The target was RuvC from Azospirillum, an enzyme that resolves Holliday junctions in DNA. The site combined its N-terminal residues and a nearby strand with a stretch of loop and helix towards the C-terminus.

Target sequence: MTHRIVLALDVGTALGWAVQRADGSVESGRVELSKGNRQGVRLHAFRVWLVDQLTRLGDIDTIIWEHAFRQPGAANEVHHNLVGVLLDFAERNRIIDYHSVDVKALKGFATGNGNADKDAMVAAARAAGYAVRSHDEADAVHLLRYETSGRRVADLPRLHEARRKRQQQAKRRRAANQNQRATAA

Starting minibinder, 68 residues: MTRRERIREAAEDSRGFLEEEARRHGLSFDAFLRLIARYIRAFPDEVYEFAGMRLSAEDALEVLEELS

Backbone model:
Amino acid sequence: MTHRIVLALDVGTALGWAVQRADGSVESGRVELSKGNRQGVRLHAFRVWLVDQLTRLGDIDTIIWEHAFRQPGAANEVHHNLVGVLLDFAERNRIIDYHSVDVKALKGFATGNGNADKDAMVAAARAAGYAVRSHDEADAVHLLRYETSGRRVADLPRLHEARRKRQQQAKRRRAANQNQRATAA
Amino acid sequence: MTRRERIREAAEDSRGFLEEEARRHGLSFDAFLRLIARYIRAFPDEVYEFAGMRLSAEDALEVLEELS
């Protein structure tokens, strides 16, 4: 079975996440990035977490997250700073297929109601067969469902080329590691 | 509407847009379509969208043949 490897994120200090693997299996969860007020520590923790996901998954084809409202406040600032880390991570790793989803569009897709509350989003994820334990995890699962519901074909040549380059880099790293072992003998 | 008619409609409705996108990528239309097909064959369990129509990978590849 061959699917895109998709990382879906509900970006905040409590990070909801969902992943589709190449075999089509789905994993989801929640991680607390940092409880302190130091934004730099939180941003660094998120960067480390992203690197860990890429390492355990082997590749990431697509990244999707929920677009935050432009409400003034600390939560909005935290969200956008974390998204900045996410975008830099994606580009550094040749993951060029990334985009956000508007909150009302996601809720409409998930429940049929663009103004759905947290309980409705959790209920919809469970009705779709996902054993989510929090609204953060539910939103991430819905982002994943949204991304895998259909894909516009115009971007595919660019995405195919980016994927080819990532695969070549991985092959070169494996060959370099094997050569290093051989020369060290 | 028959499956064949839907494929022809998807091809007709998407042709102009895809020709413009091929030009923006600096590719001939045929080369652009071949790269799309390679992606779809790499991910045959995905759903694809042509001019608002959601299609299986099999039907999407037939739209590309129609555009050729």

All structures and outcomes were computed rather than measured, with each effect judged by comparing how predicted interfaces scored. Edits were always made to the binder, and "the parent" means the best design up to that point.

## Design 1: positions 25 and 38

His25→Arg with Arg38→Glu gave a better predicted binder. In helix 1, His25 had only grazed the target, whereas Arg25 hydrogen-bonded to the backbone of target Ala154 and formed a salt bridge with Asp155. In helix 2, Glu38 kept the old packing against target His160 and added a hydrogen bond to it. Either edit could have helped, and both were carried forward.

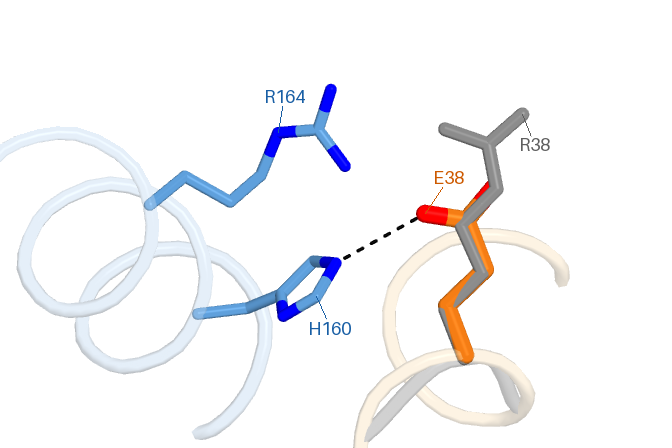
Arg38→Glu near target His160 and Arg164, with the old side chain gray, the new one orange and target residues blue. In every panel, a dashed line is a polar contact in that particular model; the text counts only contacts that most of the models share.

## Design 2: positions 36 and 46

Ile36→Lys with Glu46→Ile was predicted to be very damaging. Ile36 had rested on target Val153 and Pro157, while loop residue Glu46 held target Arg4 through a salt bridge and a hydrogen bond to its backbone. The variant could not be placed reliably, plausibly because it put charge on a nonpolar patch and removed a charge pair.

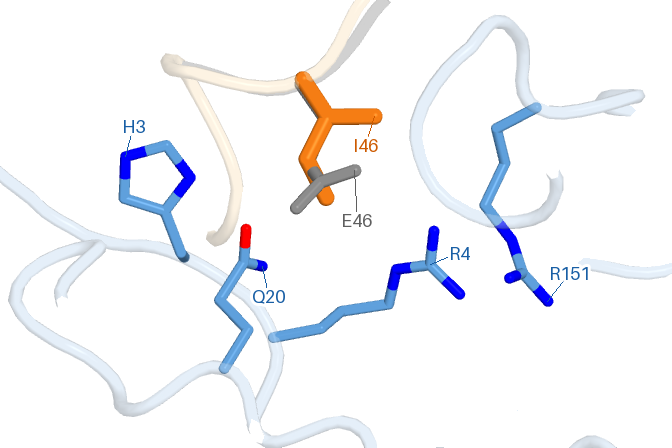
Glu46→Ile, overlaid on the parent's pose, with target His3, Arg4, Gln20 and Arg151.

## Design 3: positions 42 and 45

With Ala42→Glu and Asp45→Gly, predicted binding was greatly improved. At the end of helix 2, Glu42 formed a salt bridge with target Arg163, which alanine had scarcely reached. Asp45 had packed against target Met1 and His3 and hydrogen-bonded to the Thr2 backbone; Gly45 used its own backbone to bond with Thr2 and His3. Glycine's flexibility may have let the loop fit more closely. This became the parent.

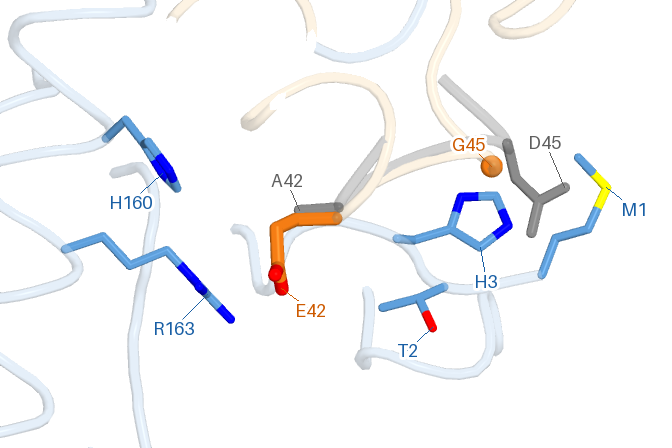
Asp45→Gly and Ala42→Glu with target Met1, Thr2, His3, His160 and Arg163.

## Design 4: positions 18 and 38

Leu18→Phe with Glu38→Trp was far inferior by the score. In helix 1, Phe18 packed against target Val153, which leucine had only brushed. Trp38 lay against target His160, giving up the salt bridge that Glu38 made to Arg164 in this parent. Binder Phe32, Ile36 and Tyr39 all lost some packing, suggesting that the added bulk unsettled the interface.

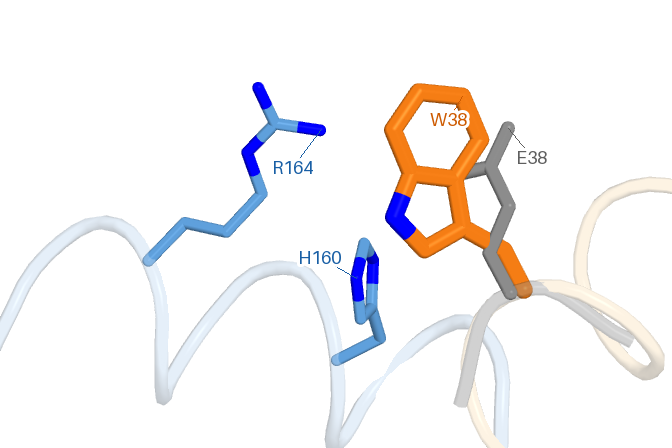
Glu38→Trp with target His160 and Arg164.

## Design 5: positions 43 and 45

Phe43→Asp with Gly45→Asp made a much poorer predicted binder. The parent's Phe43 ring sat among target Thr2, His3, Arg4 and Arg163, close to the backbone bonds of Gly45. A short, charged aspartate probably could not replace that ring, although the new pose was too uncertain to interpret.

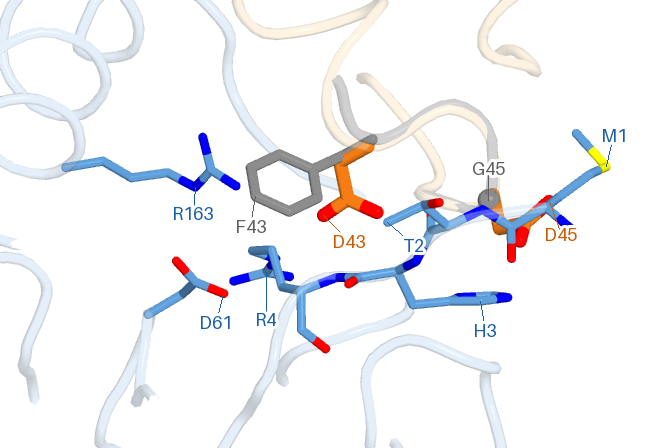
Phe43→Asp and Gly45→Asp, overlaid on the parent's pose, with target Met1, Thr2, His3, Arg4, Asp61 and Arg163.

## Design 6: positions 36 and 40

Ile36→Arg with Ile40→Lys was predicted to be very harmful. Ile36 had covered target Val153 and Pro157, and Ile40, a turn further along helix 2, lightly touched Leu156. No dependable pose emerged. As in design 2, positive charge seemed ill-suited to this nonpolar face.

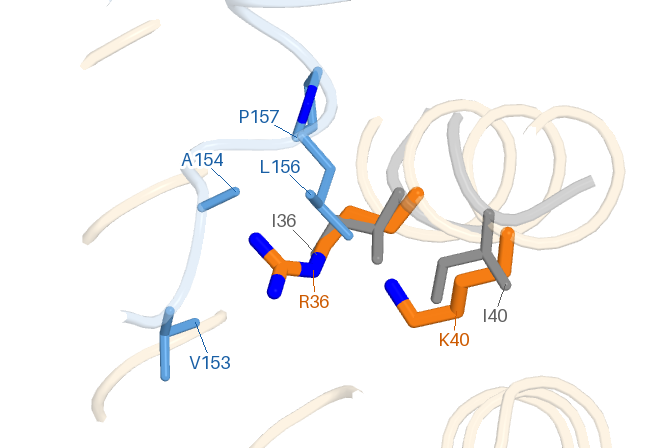
Ile36→Arg and Ile40→Lys with target Val153, Ala154, Leu156 and Pro157.

## Design 7: positions 39 and 43

Tyr39→Ala with Phe43→Glu sharply reduced predicted binding. In helix 2, Ala39 still touched target Leu156 and His160 but lost tyrosine's hydrogen bond and packing with Arg151. Glu43 formed salt bridges with target Arg151 and Arg163 but left the N-terminal residues. Binder Glu42 also lost its salt bridge, and Gly45 its bond to target Thr2. The new charge pairs apparently could not make up for the missing rings.

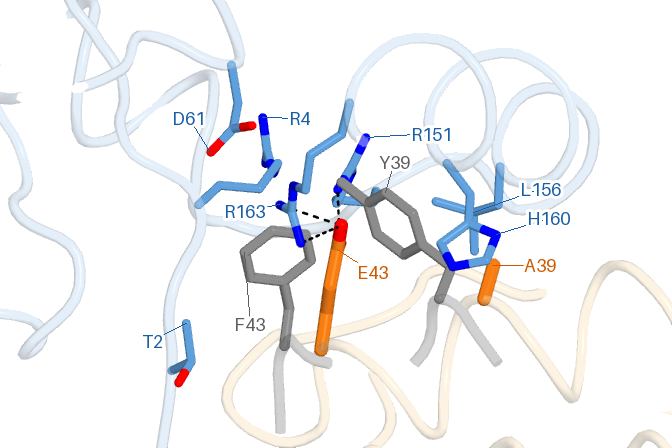
Phe43→Glu and Tyr39→Ala with target Thr2, Arg4, Asp61, Arg151, Leu156, His160 and Arg163.

## Design 8: positions 39 and 47

Combining Tyr39→Ile and Val47→Tyr produced a far poorer predicted binder. Like alanine, Ile39 kept target Leu156 and His160 but lost Arg151. In the loop, Tyr47 retained the backbone bond to target Arg151 without valine's packing on Ser149 and Gly150. Both edits thus thinned contact with the same target segment, a likely cause of the drop.

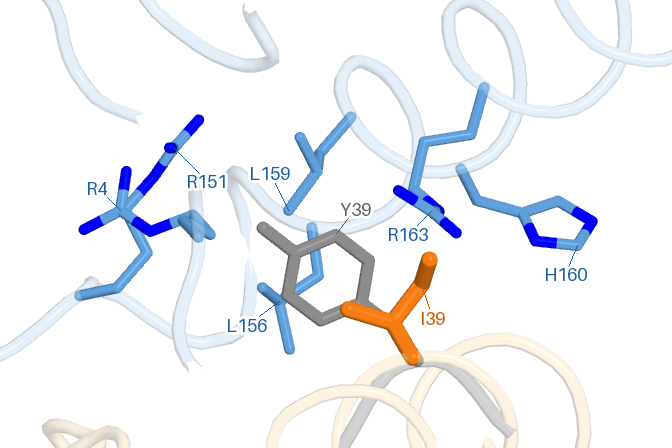
Tyr39→Ile with target Arg4, Arg151, Leu156, Leu159, His160 and Arg163.

## Design 9: positions 20 and 30

Glu20→Arg with Asp30→Ser was predicted to be advantageous. Neither position, in helices 1 and 2 respectively, made lasting contact with the target before or after. Binder Glu42 gained a hydrogen bond to target His160, but the contacts did not explain how the edits helped. Both were kept in the new parent.

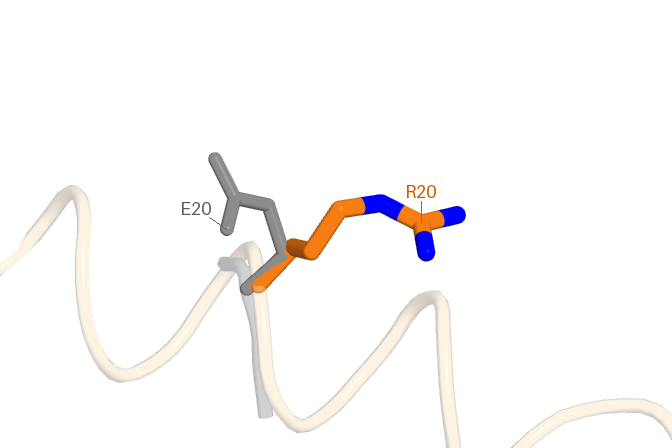
Glu20→Arg, with no target residue near enough to draw.

## Design 10: positions 38 and 49

After Glu38→Leu and Glu49→Phe, predicted binding was greatly reduced. Position 38 only skimmed target His160 in either form. In strand 1, Phe49 kept packing on target Arg152 and reached Arg4, but the backbone bond to Arg151 disappeared. The binder shifted and its Tyr39 also lost that arginine, so disrupted backbone pairing may have been responsible.

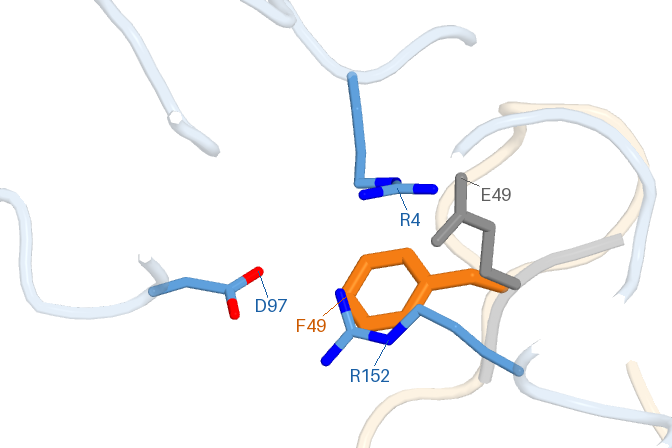
Glu49→Phe, with the parent overlaid on the new pose, near target Arg4, Asp97 and Arg152.

## Design 11: positions 25 and 36

Arg25→Thr with Ile36→Ala was inferior by the score. Thr25 lost arginine's links to target Ala154 and Asp155. Ala36 kept target Pro157 but touched Leu156 instead of Val153. Shorter reach at 25, less nonpolar bulk at 36, or both could account for the decline.

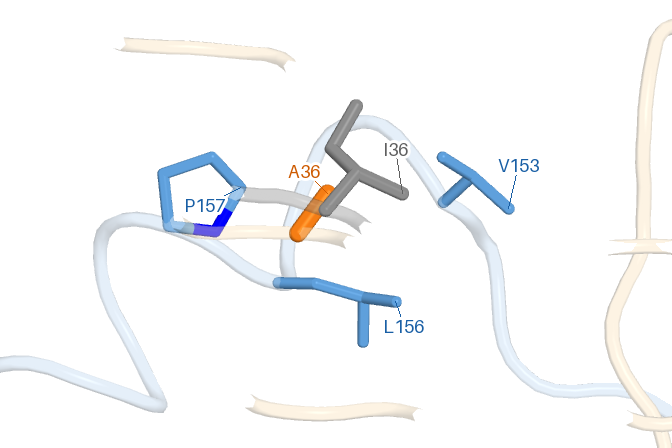
Ile36→Ala with target Val153, Leu156 and Pro157.

## Design 12: positions 43 and 45

Phe43→Glu with Gly45→Asp was predicted to be severely damaging. Glu43 paired with target Arg163 but lost the ring's packing on Thr2, His3 and Arg4, and Asp45 made none of glycine's bonds. The binder moved, bringing its Arg24 and Arg25 near target Arg151 and its Glu49 near target Glu147. These like-charge encounters probably compounded the loss of the loop's grip.

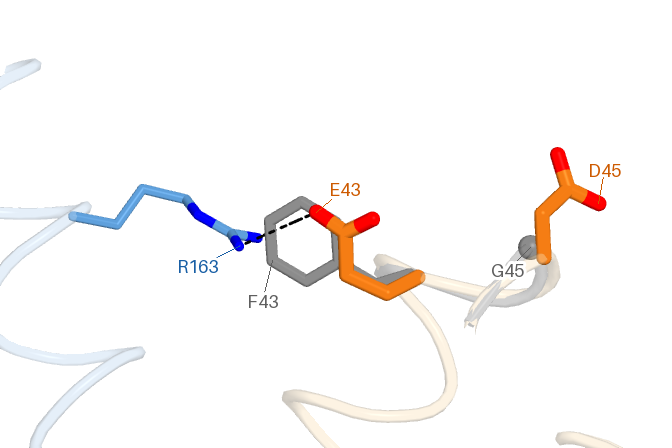
Phe43→Glu and Gly45→Asp, with the parent overlaid on the new pose and target Arg163 drawn.

## Design 13: positions 46 and 49

Glu46→Asp with Glu49→Asn yielded a poorer predicted binder. Asp46 kept its hold on target Arg4 and added a salt bridge to Arg151, but lost the hydrogen bond to Gln20. Asn49 preserved the backbone pairing without packing on target Arg152. Glutamate's extra length may have mattered at either position.

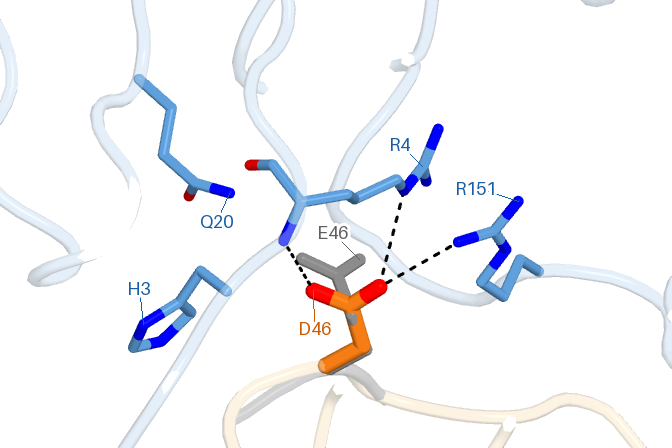
Glu46→Asp with target His3, Arg4, Gln20 and Arg151.

## Design 14: positions 25 and 42

Arg25→Gln with Glu42→Ser left predicted binding essentially unchanged. Gln25 kept the bond to the target's Ala154 backbone but not the Asp155 salt bridge, and Ser42 gave up glutamate's links to target His160 and Arg163. Binder Glu38 re-engaged that histidine, perhaps compensating. The salt bridges therefore looked dispensable, hinting, without proving, that Gly45 mattered more in design 3. The parent was retained.

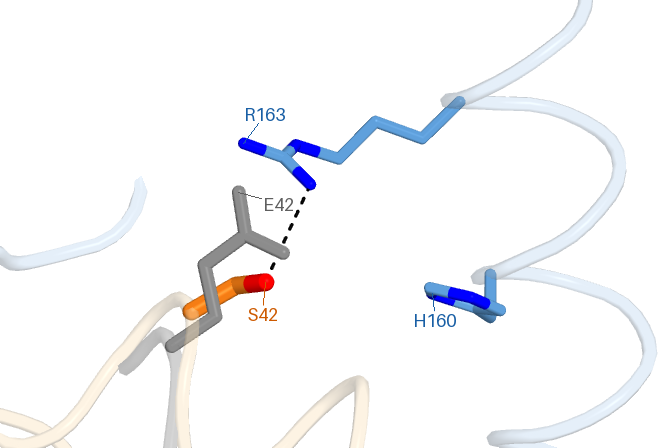
Glu42→Ser with target His160 and Arg163.

## Design 15: positions 25 and 43

Arg25→Leu with Phe43→His was predicted to be strongly harmful. Leu25 lost the polar links to target Ala154 and Asp155 and merely brushed Pro157. His43 kept target Arg4 and Arg163 but lost Thr2 and His3. A smaller, more polar ring may have been inadequate, though its effect could not be separated from leucine's.

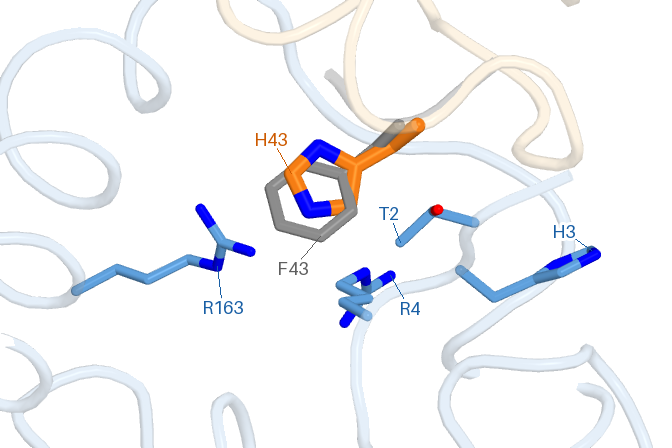
Phe43→His with target Thr2, His3, Arg4 and Arg163.

## What the predictions favored

Design 9 was the best overall and a far better predicted binder than the start. It carried Glu20→Arg, His25→Arg, Asp30→Ser, Arg38→Glu, Ala42→Glu and Asp45→Gly.

Final sequence: MTRRERIREAAEDSRGFLEREARRRGLSFSAFLRLIAEYIREFPGEVYEFAGMRLSAEDALEVLEELS

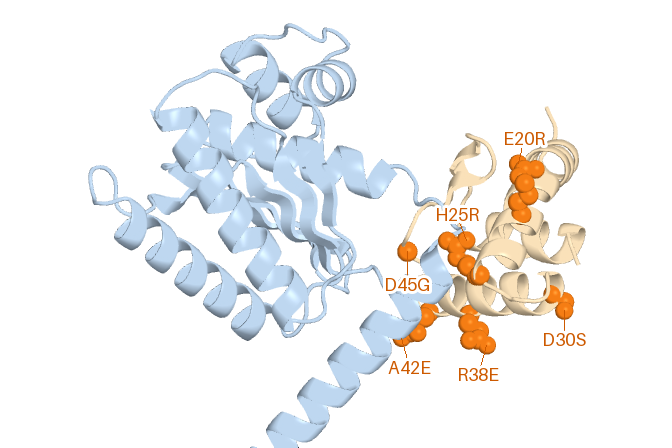
The final complex, with the target pale blue, the binder pale orange and side chains that differ from the start as orange spheres.

Because edits came in pairs, preferences at single positions remained inferences. The predictions favored a binder loop fitted to the target's N-terminus, with a nonpolar aromatic ring at 43, glycine at 45, and glutamate at 46 reaching target Arg4 and Gln20. They also favored binder Val47 and Glu49 pairing with the backbone of target Arg151, with binder Tyr39 engaging the same residue.

On the helices, the preference was for a sizeable nonpolar residue at 36 against target Val153 and Pro157, and a long hydrogen-bond donor, arginine or glutamine, at 25. Binder position 42 appeared more forgiving. The changes to avoid were positive charge at 36 and 40, bulky rings at 18 and 38 together, and trading aromatic packing or backbone hydrogen bonds for salt bridges, even on this arginine-rich site.